Interviewer: What surface does this nanobody cover on its target, a type I restriction modification DNA specificity domain-containing protein from Bacillota?

The target sequence: MKMIKLCDLASYINGYAFKPEDRGDVGLPIIRIQDLTGNAHDLGFYNGEYPPKIEINNGDVLISWSASLGVYVWNRGKALLNQHIFKVVFDKEHIDKNYFVYALMCKLSEMKTKNSWCNYETYYKKRL

The starting binder: QVQLQESGGGLVQAGGSLRLSCAVSGITYPLEFMYWYRQAPGKQRELVAIINIAGLAMYADSAKGRFTISRDNTKNTVYLQMDNLKPEDTAVYYCNAADDDVNYWGQGTQVTVSS

Designer: Mostly loops. The target offers an aromatic patch at Trp65 and Phe86, polar side chains at Gln83 and His84, a positive charge at Arg32, and accessible backbone around Asn115. Numbering is sequential along each chain rather than by an antibody scheme. All structures and outcomes here are predictions, unchecked by experiment. Each mutant is compared with the parent, the best binder so far.

Interviewer: Take asparagine in place of Tyr59, histidine in place of Asn96 and serine in place of Asp100. Tyr59 grazes target Ser116, Asn96 hydrogen-bonds to target Gln83, and Asp100 nestles against target Arg32, Ile33 and Gln34. Is this likely to hurt?

Designer: Yes, predicted binding suffers badly. His96 keeps the bond to Gln83, but Ser100 only brushes Gln34, giving up aspartate's hydrogen bonds to that stretch of backbone. That is a plausible cause, though the substitutions cannot be separated.

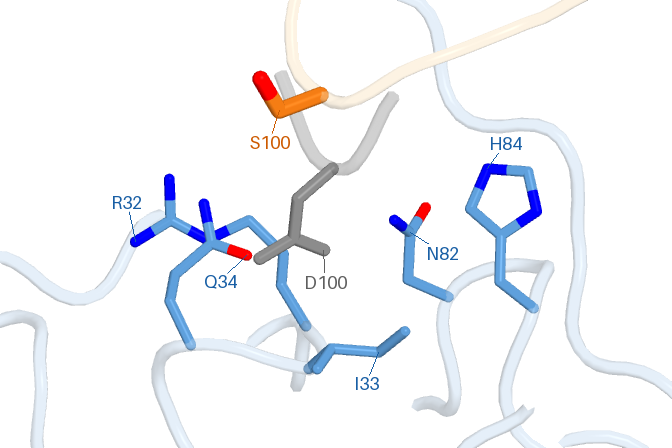
Serine in place of Asp100 near target Arg32, Ile33 and Gln34, with the old side chain gray, the new one orange and target residues blue. Only one of the repeated predictions is pictured each time, with dashes for its possible hydrogen bonds; the text goes by what most predictions agree on, which may be fewer bonds.

Interviewer: Binder Tyr35, in CDR1, lies against target Gln83 and His84, hydrogen-bonding to the latter's backbone and side chain. What's the likely effect of histidine in its place?

Designer: Likely a large loss in binding. Histidine keeps only the side-chain bond, so its smaller ring probably cannot span the site.

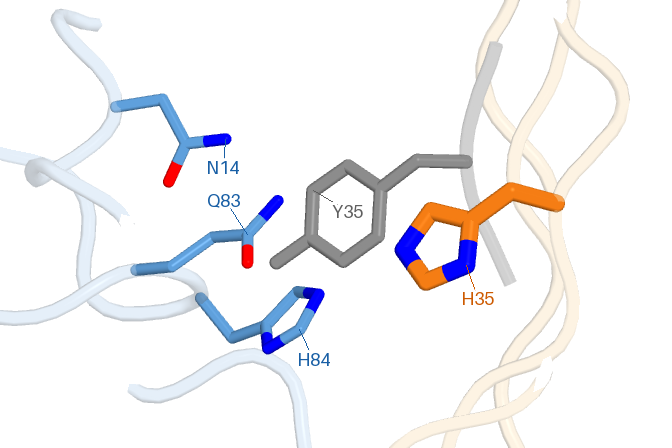
Histidine in place of Tyr35, beside target Asn14, Gln83 and His84.

Interviewer: Binder Asn52 bonds to the backbone of target Trp65 and Ser66, Leu56 rests on target Trp65, Leu69 and Ser116, and Asn103 bonds to target Gln83. With isoleucine, aspartate and lysine in their respective places, would binding remain the same?

Designer: No, it is predicted to fall steeply, and no reliable binding arrangement emerges. Isoleucine's side chain cannot hydrogen-bond, and aspartate brings charge to a greasy patch; either could contribute.

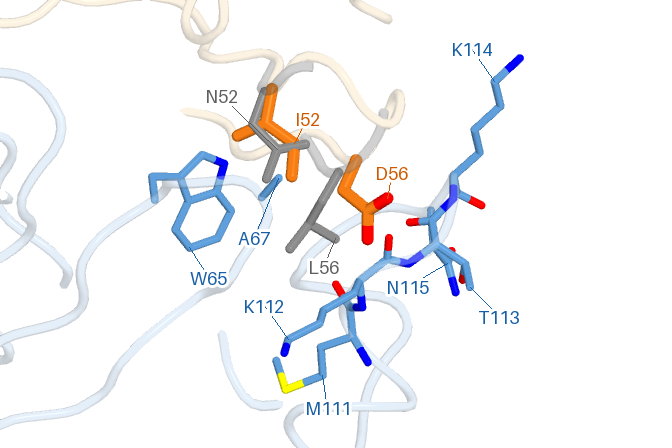
Aspartate in place of Leu56 and isoleucine in place of Asn52, overlaid on the parent's pose near target Trp65 and Ala67.

Interviewer: Is binding lost with arginine in place of Tyr35, the ring against target Gln83 and His84?

Designer: Yes, predicted binding declines sharply, and the binder's placement becomes uncertain. A flexible, charged chain is probably a poor stand-in for a flat ring here.

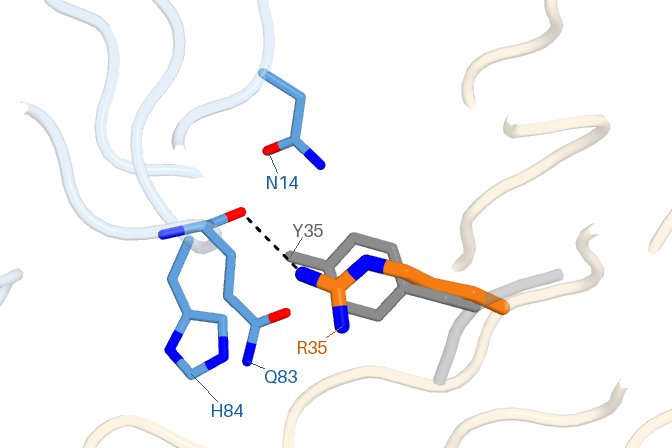
Arginine in place of Tyr35, with target Asn14, Gln83 and His84.

Interviewer: Which direction does binding move with isoleucine in place of Leu56, which touches target Trp65, Leu69 and Ser116?

Designer: Downward, in the prediction. The Trp65 and Leu69 contacts survive, but Ser116 drops away, and binder Lys64 trades its salt bridge to target Asp8 for other contacts. Both side chains are hydrophobic, so the position of the branch seems to matter.

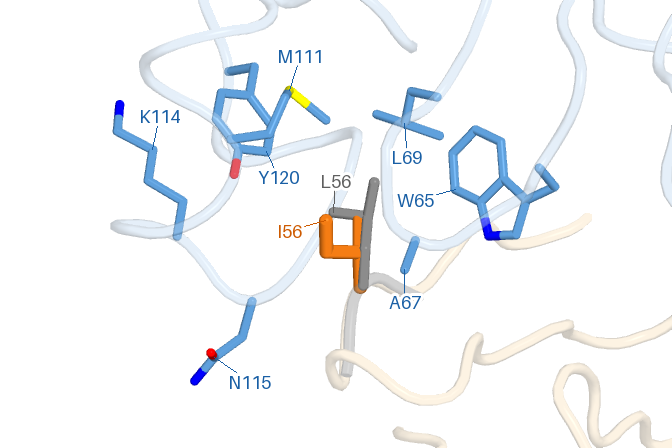
Isoleucine in place of Leu56, near target Trp65, Leu69 and Tyr120.

Interviewer: Consider isoleucine in place of Asn52, alanine in place of Gly55 and serine in place of Ala98. Asn52 bonds to target Trp65 and Ser66, Gly55 pairs backbones with target Asn115, and Ala98 skims target Gln83 and His84. Is that likely to hurt?

Designer: Yes, severely: the prediction finds no convincing complex. Both mutants carrying Ile52 behave this way, which casts suspicion on losing asparagine's hydrogen bonds, although neither isolates it.

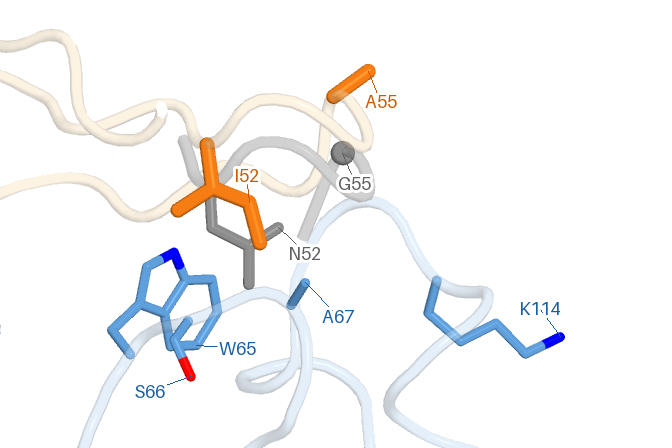
Isoleucine in place of Asn52 and alanine in place of Gly55, near target Trp65, Ser66 and Lys114.

Interviewer: What's the likely effect of threonine in place of Tyr35, tryptophan in place of Ile50 and valine in place of Ile53? Tyr35 holds target His84, Ile50 sits on target Trp65 and Phe86, and Ile53 grazes target Ala67.

Designer: Likely a heavy loss in binding. Trp50 keeps the aromatic contacts and bonds to His84, but Thr35 hardly reaches the target, and binder Asn52 and Leu56 lose hydrogen bonds. The missing tyrosine or tryptophan's bulk may unsettle the fit.

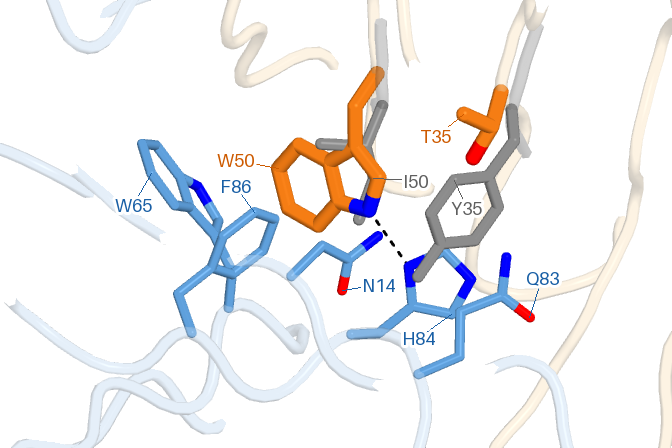
Tryptophan in place of Ile50 and threonine in place of Tyr35, with target Trp65, His84 and Phe86.

Interviewer: Binder Ile50 covers that aromatic patch, Tyr59 brushes target Ser116, and Asp101 salt-bridges target Arg32 and bonds to Gln34. With arginine, asparagine and alanine in their respective places, would binding hold steady?

Designer: No, it is expected to drop greatly, with no trustworthy pose to inspect. Burying arginine and removing a salt bridge are both plausible costs.

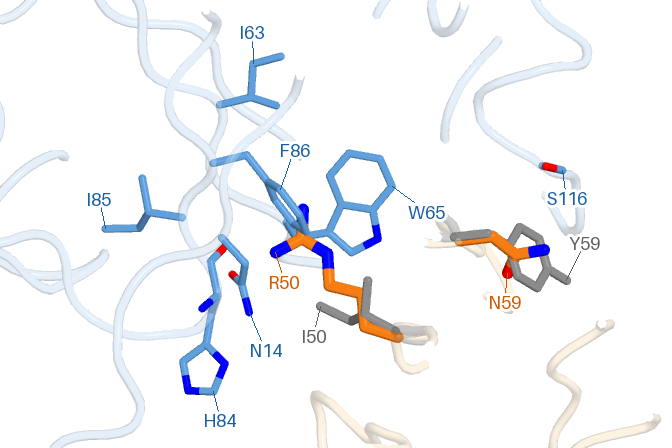
Arginine in place of Ile50 and asparagine in place of Tyr59, overlaid on the parent's pose near target Trp65, Phe86 and Ser116.

Interviewer: Binder Ala57 pairs its backbone with target Asn115 and Trp117. Is binding lost with arginine in its place?

Designer: No, predicted binding is roughly preserved, and the parent stays. Arginine keeps the pairing and adds a bond to the backbone of target Lys114, without evident benefit. This position probably works mainly through its backbone.

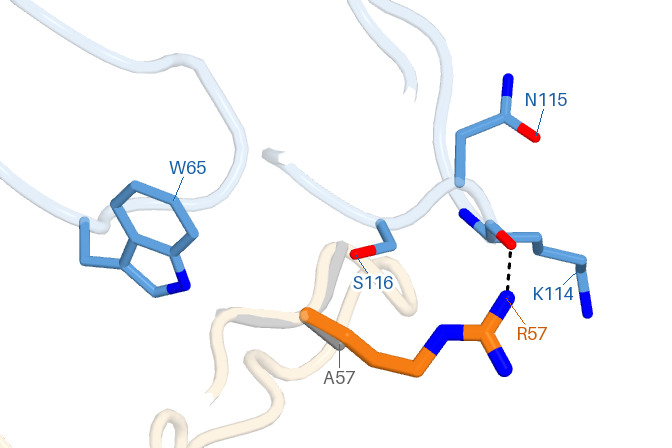
Arginine in place of Ala57, alongside target Lys114, Asn115 and Ser116.

Interviewer: Which way does binding move with serine in place of Glu32, which hydrogen-bonds to the backbone of target Ala67?

Designer: Downward, as modelled. Serine makes no lasting contact with the target, presumably because it is too short.

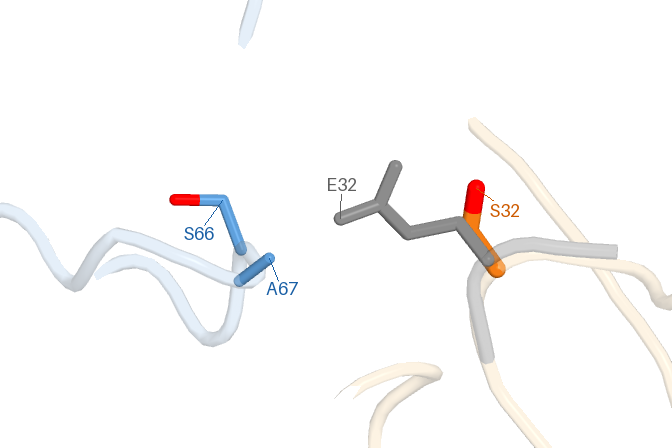
Serine in place of Glu32, near target Ser66 and Ala67.

Interviewer: Binder Ala54 also leans on target Ala67. Could you tell me whether methionine in its place is likely to hurt?

Designer: Yes, it is predicted to weaken binding. Methionine still touches Ala67, so the contacts leave the loss unexplained.

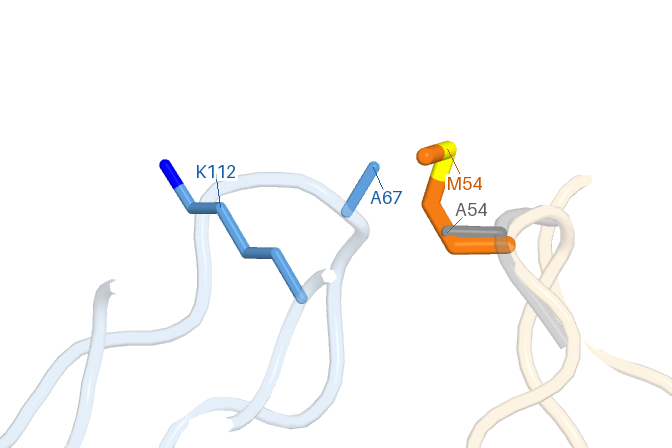
Methionine in place of Ala54, with target Ala67 and Lys112.

Interviewer: What's the likely effect of glutamate in place of Gly55, the CDR2 backbone partner of target Asn115?

Designer: A predicted gain in binding, making this mutant the parent. Glu55 keeps that pairing, extends it to target Lys114 and lies against that lysine. The opposite charges may help, though no salt bridge appears, and replacing glycine may steady the loop.

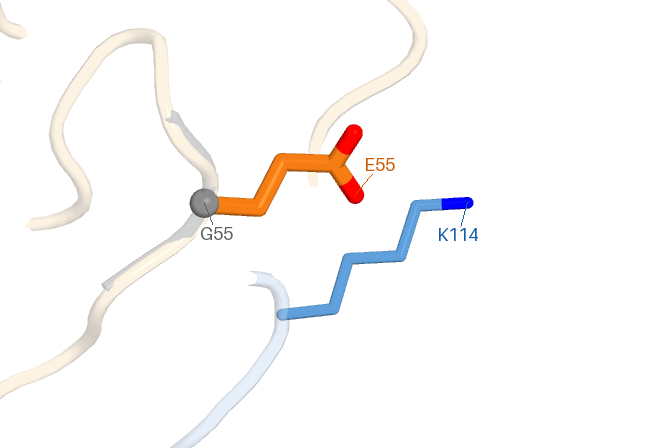
Glutamate in place of Gly55, beside target Lys114.

Interviewer: If histidine in place of Glu55, against target Lys114 and Asn115, were the only difference, would binding remain the same?

Designer: No, computed binding decreases, so Glu55 stays. Histidine loses the backbone pairing and merely grazes Asn115. That suggests glutamate's benefit involves its own shape or charge, beyond simply replacing glycine.

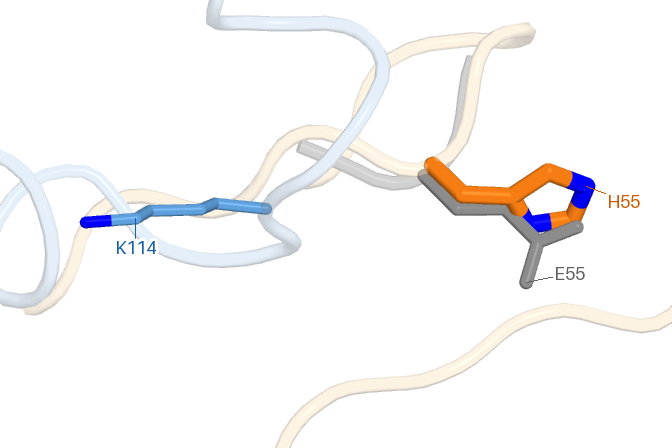
Histidine in place of Glu55, beside target Lys114.

Interviewer: In this parent, binder Tyr35 bonds to target Asn14 as well as engaging Gln83 and His84. Is binding lost with glycine in its place?

Designer: Yes, predicted binding declines steeply. Glycine holds none of those contacts, and the salt bridge from binder Asp101 to target Arg32 also goes. As with histidine, arginine and threonine, the likely problem is losing tyrosine's combination of broad ring and hydroxyl.

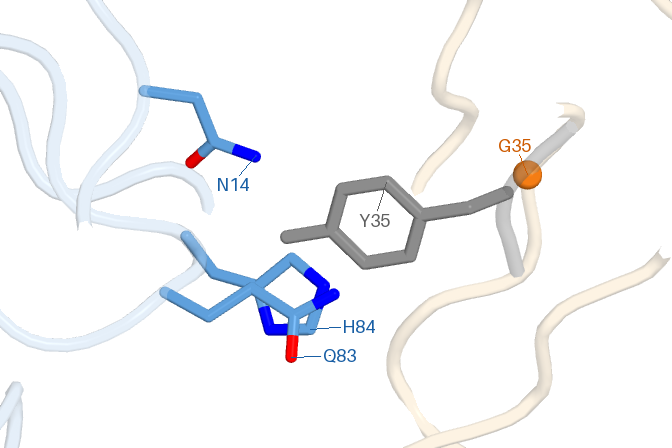
Glycine in place of Tyr35, with target Asn14, Gln83 and His84.

Interviewer: Where does binding move with serine in place of Ile53, isoleucine in place of Ala57 and aspartate in place of Val102? Ile53 skims target Ala67, Ala57 pairs with target Asn115 and Trp117, and Val102 has no regular partner.

Designer: Upward, by prediction, and all three enter the parent. Ser53 still skims Ala67, Ile57 keeps the pairing while touching target Ser116, and Asp102 meets target Pro20. The backbone of binder Asn103 also bonds to target Lys19. Broader coverage may explain the gain, but no single substitution can claim it.

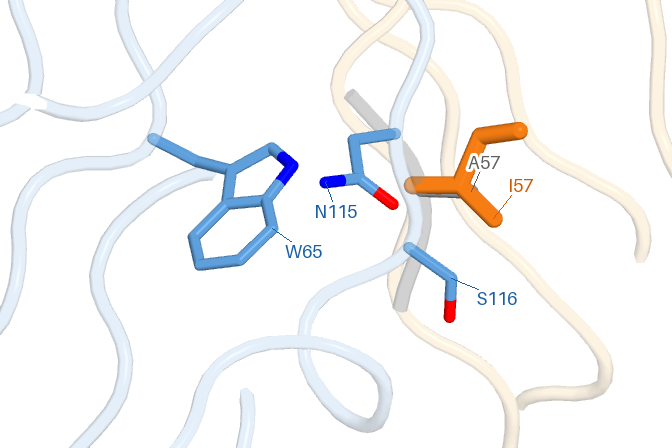
Isoleucine in place of Ala57, near target Trp65, Asn115 and Ser116.

Interviewer: Is serine in place of Ala98, which scarcely reaches target Gln83 and His84, likely to hurt?

Designer: No, the modelled interaction stays about the same, and the parent keeps alanine. Serine is equally marginal there, its hydroxyl apparently finding no target partner.

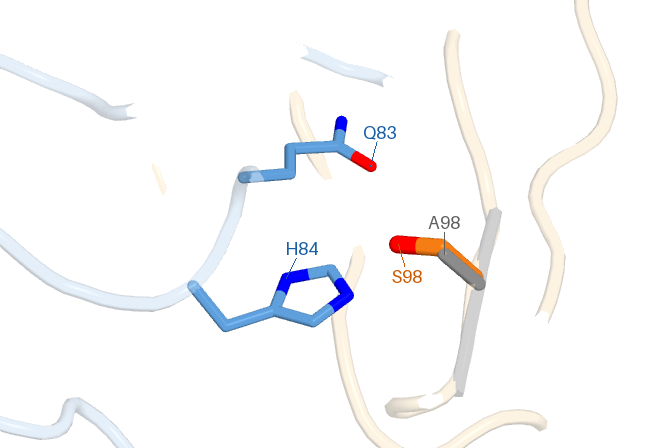
Serine in place of Ala98, near target Gln83 and His84.

Interviewer: What's the likely effect of tyrosine in place of Glu32, asparagine in place of Ile50 and phenylalanine in place of Leu56? Here Glu32 brushes target Ser66 and Ala67, Ile50 covers target Trp65 and Phe86, and Leu56 meets target Trp65, Leu69 and Tyr120.

Designer: Likely a large loss in binding, with no dependable pose. A polar residue at 50 and a bulkier one at 56 could spoil the fit around Trp65, though Tyr32 may contribute too.

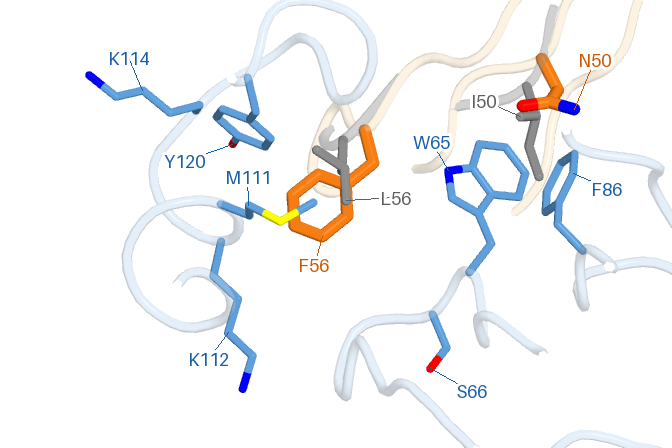
Phenylalanine in place of Leu56 and asparagine in place of Ile50, among target Trp65, Phe86 and Tyr120.

Interviewer: Binder Met34, in CDR1, has no persistent target contact. With lysine in its place as the only difference, would binding remain the same?

Designer: No, it is predicted to increase, and the lysine is kept. Lys34 also stays off the target. Elsewhere, binder Asp102 and Lys64 gain salt bridges to target Lys19 and Asp8 respectively, and binder Tyr35 switches from the backbone of target His84 to that of Gln83. An indirect adjustment is possible, but the contacts don't show how.

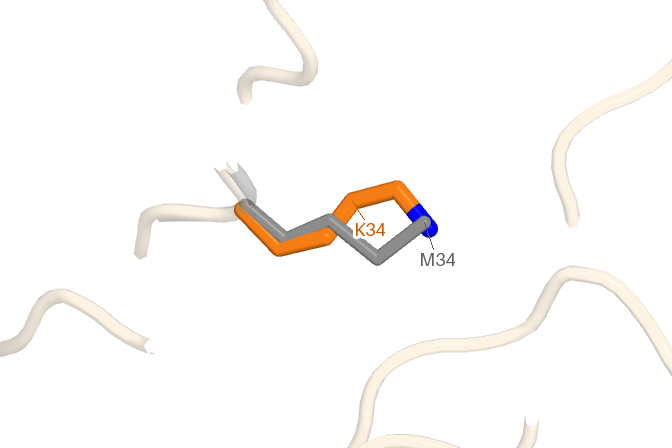
Lysine in place of Met34, with no target residue close enough to draw.

Interviewer: Which design comes out best overall?

Designer: The one carrying Lys34, Ser53, Glu55, Ile57 and Asp102. It is predicted to bind far better than the starting binder, with a confidently modelled interface.

Its sequence: QVQLQESGGGLVQAGGSLRLSCAVSGITYPLEFKYWYRQAPGKQRELVAIINSAELIMYADSAKGRFTISRDNTKNTVYLQMDNLKPEDTAVYYCNAADDDDNYWGQGTQVTVSS

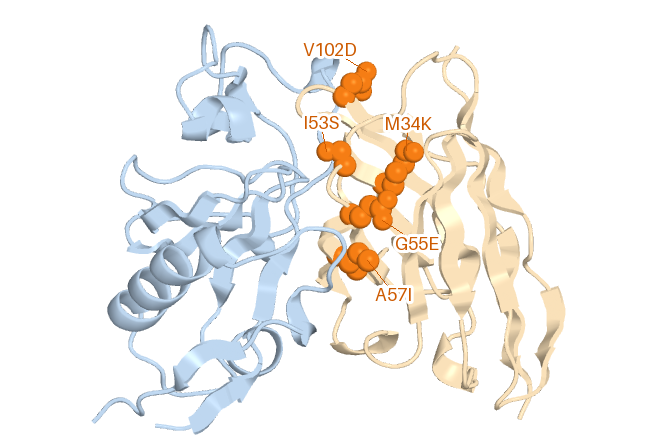
The whole final complex, target pale blue and binder pale orange, with side chains that differ from the start as orange spheres.

Interviewer: So what does this target want from a binder?

Designer: The predictions favor tyrosine at binder position 35, against target Gln83 and His84, and a hydrophobic collar of binder Phe33, Ile50, Leu56 and Met58 around target Trp65. Binder Asn52 and Glu32 supply hydrogen bonds to the neighboring target backbone. Support for Phe33 and Met58 comes from contacts alone, and Ile50 and Asn52 change only in combinations.

They also favor backbone pairing around target Asn115, with glutamate at binder 55 and some freedom of side chain at 57. In CDR3, aspartates at 100 to 102 suit target Arg32, Gln34 and Lys19, while lysine at binder 34 seems to help indirectly.

They argue against replacing binder Tyr35, shortening Glu32, putting a long side chain at 54 or even rebranching Leu56. Less certainly, they discourage polar or charged residues at 50 and 56, and a nonpolar one at 52.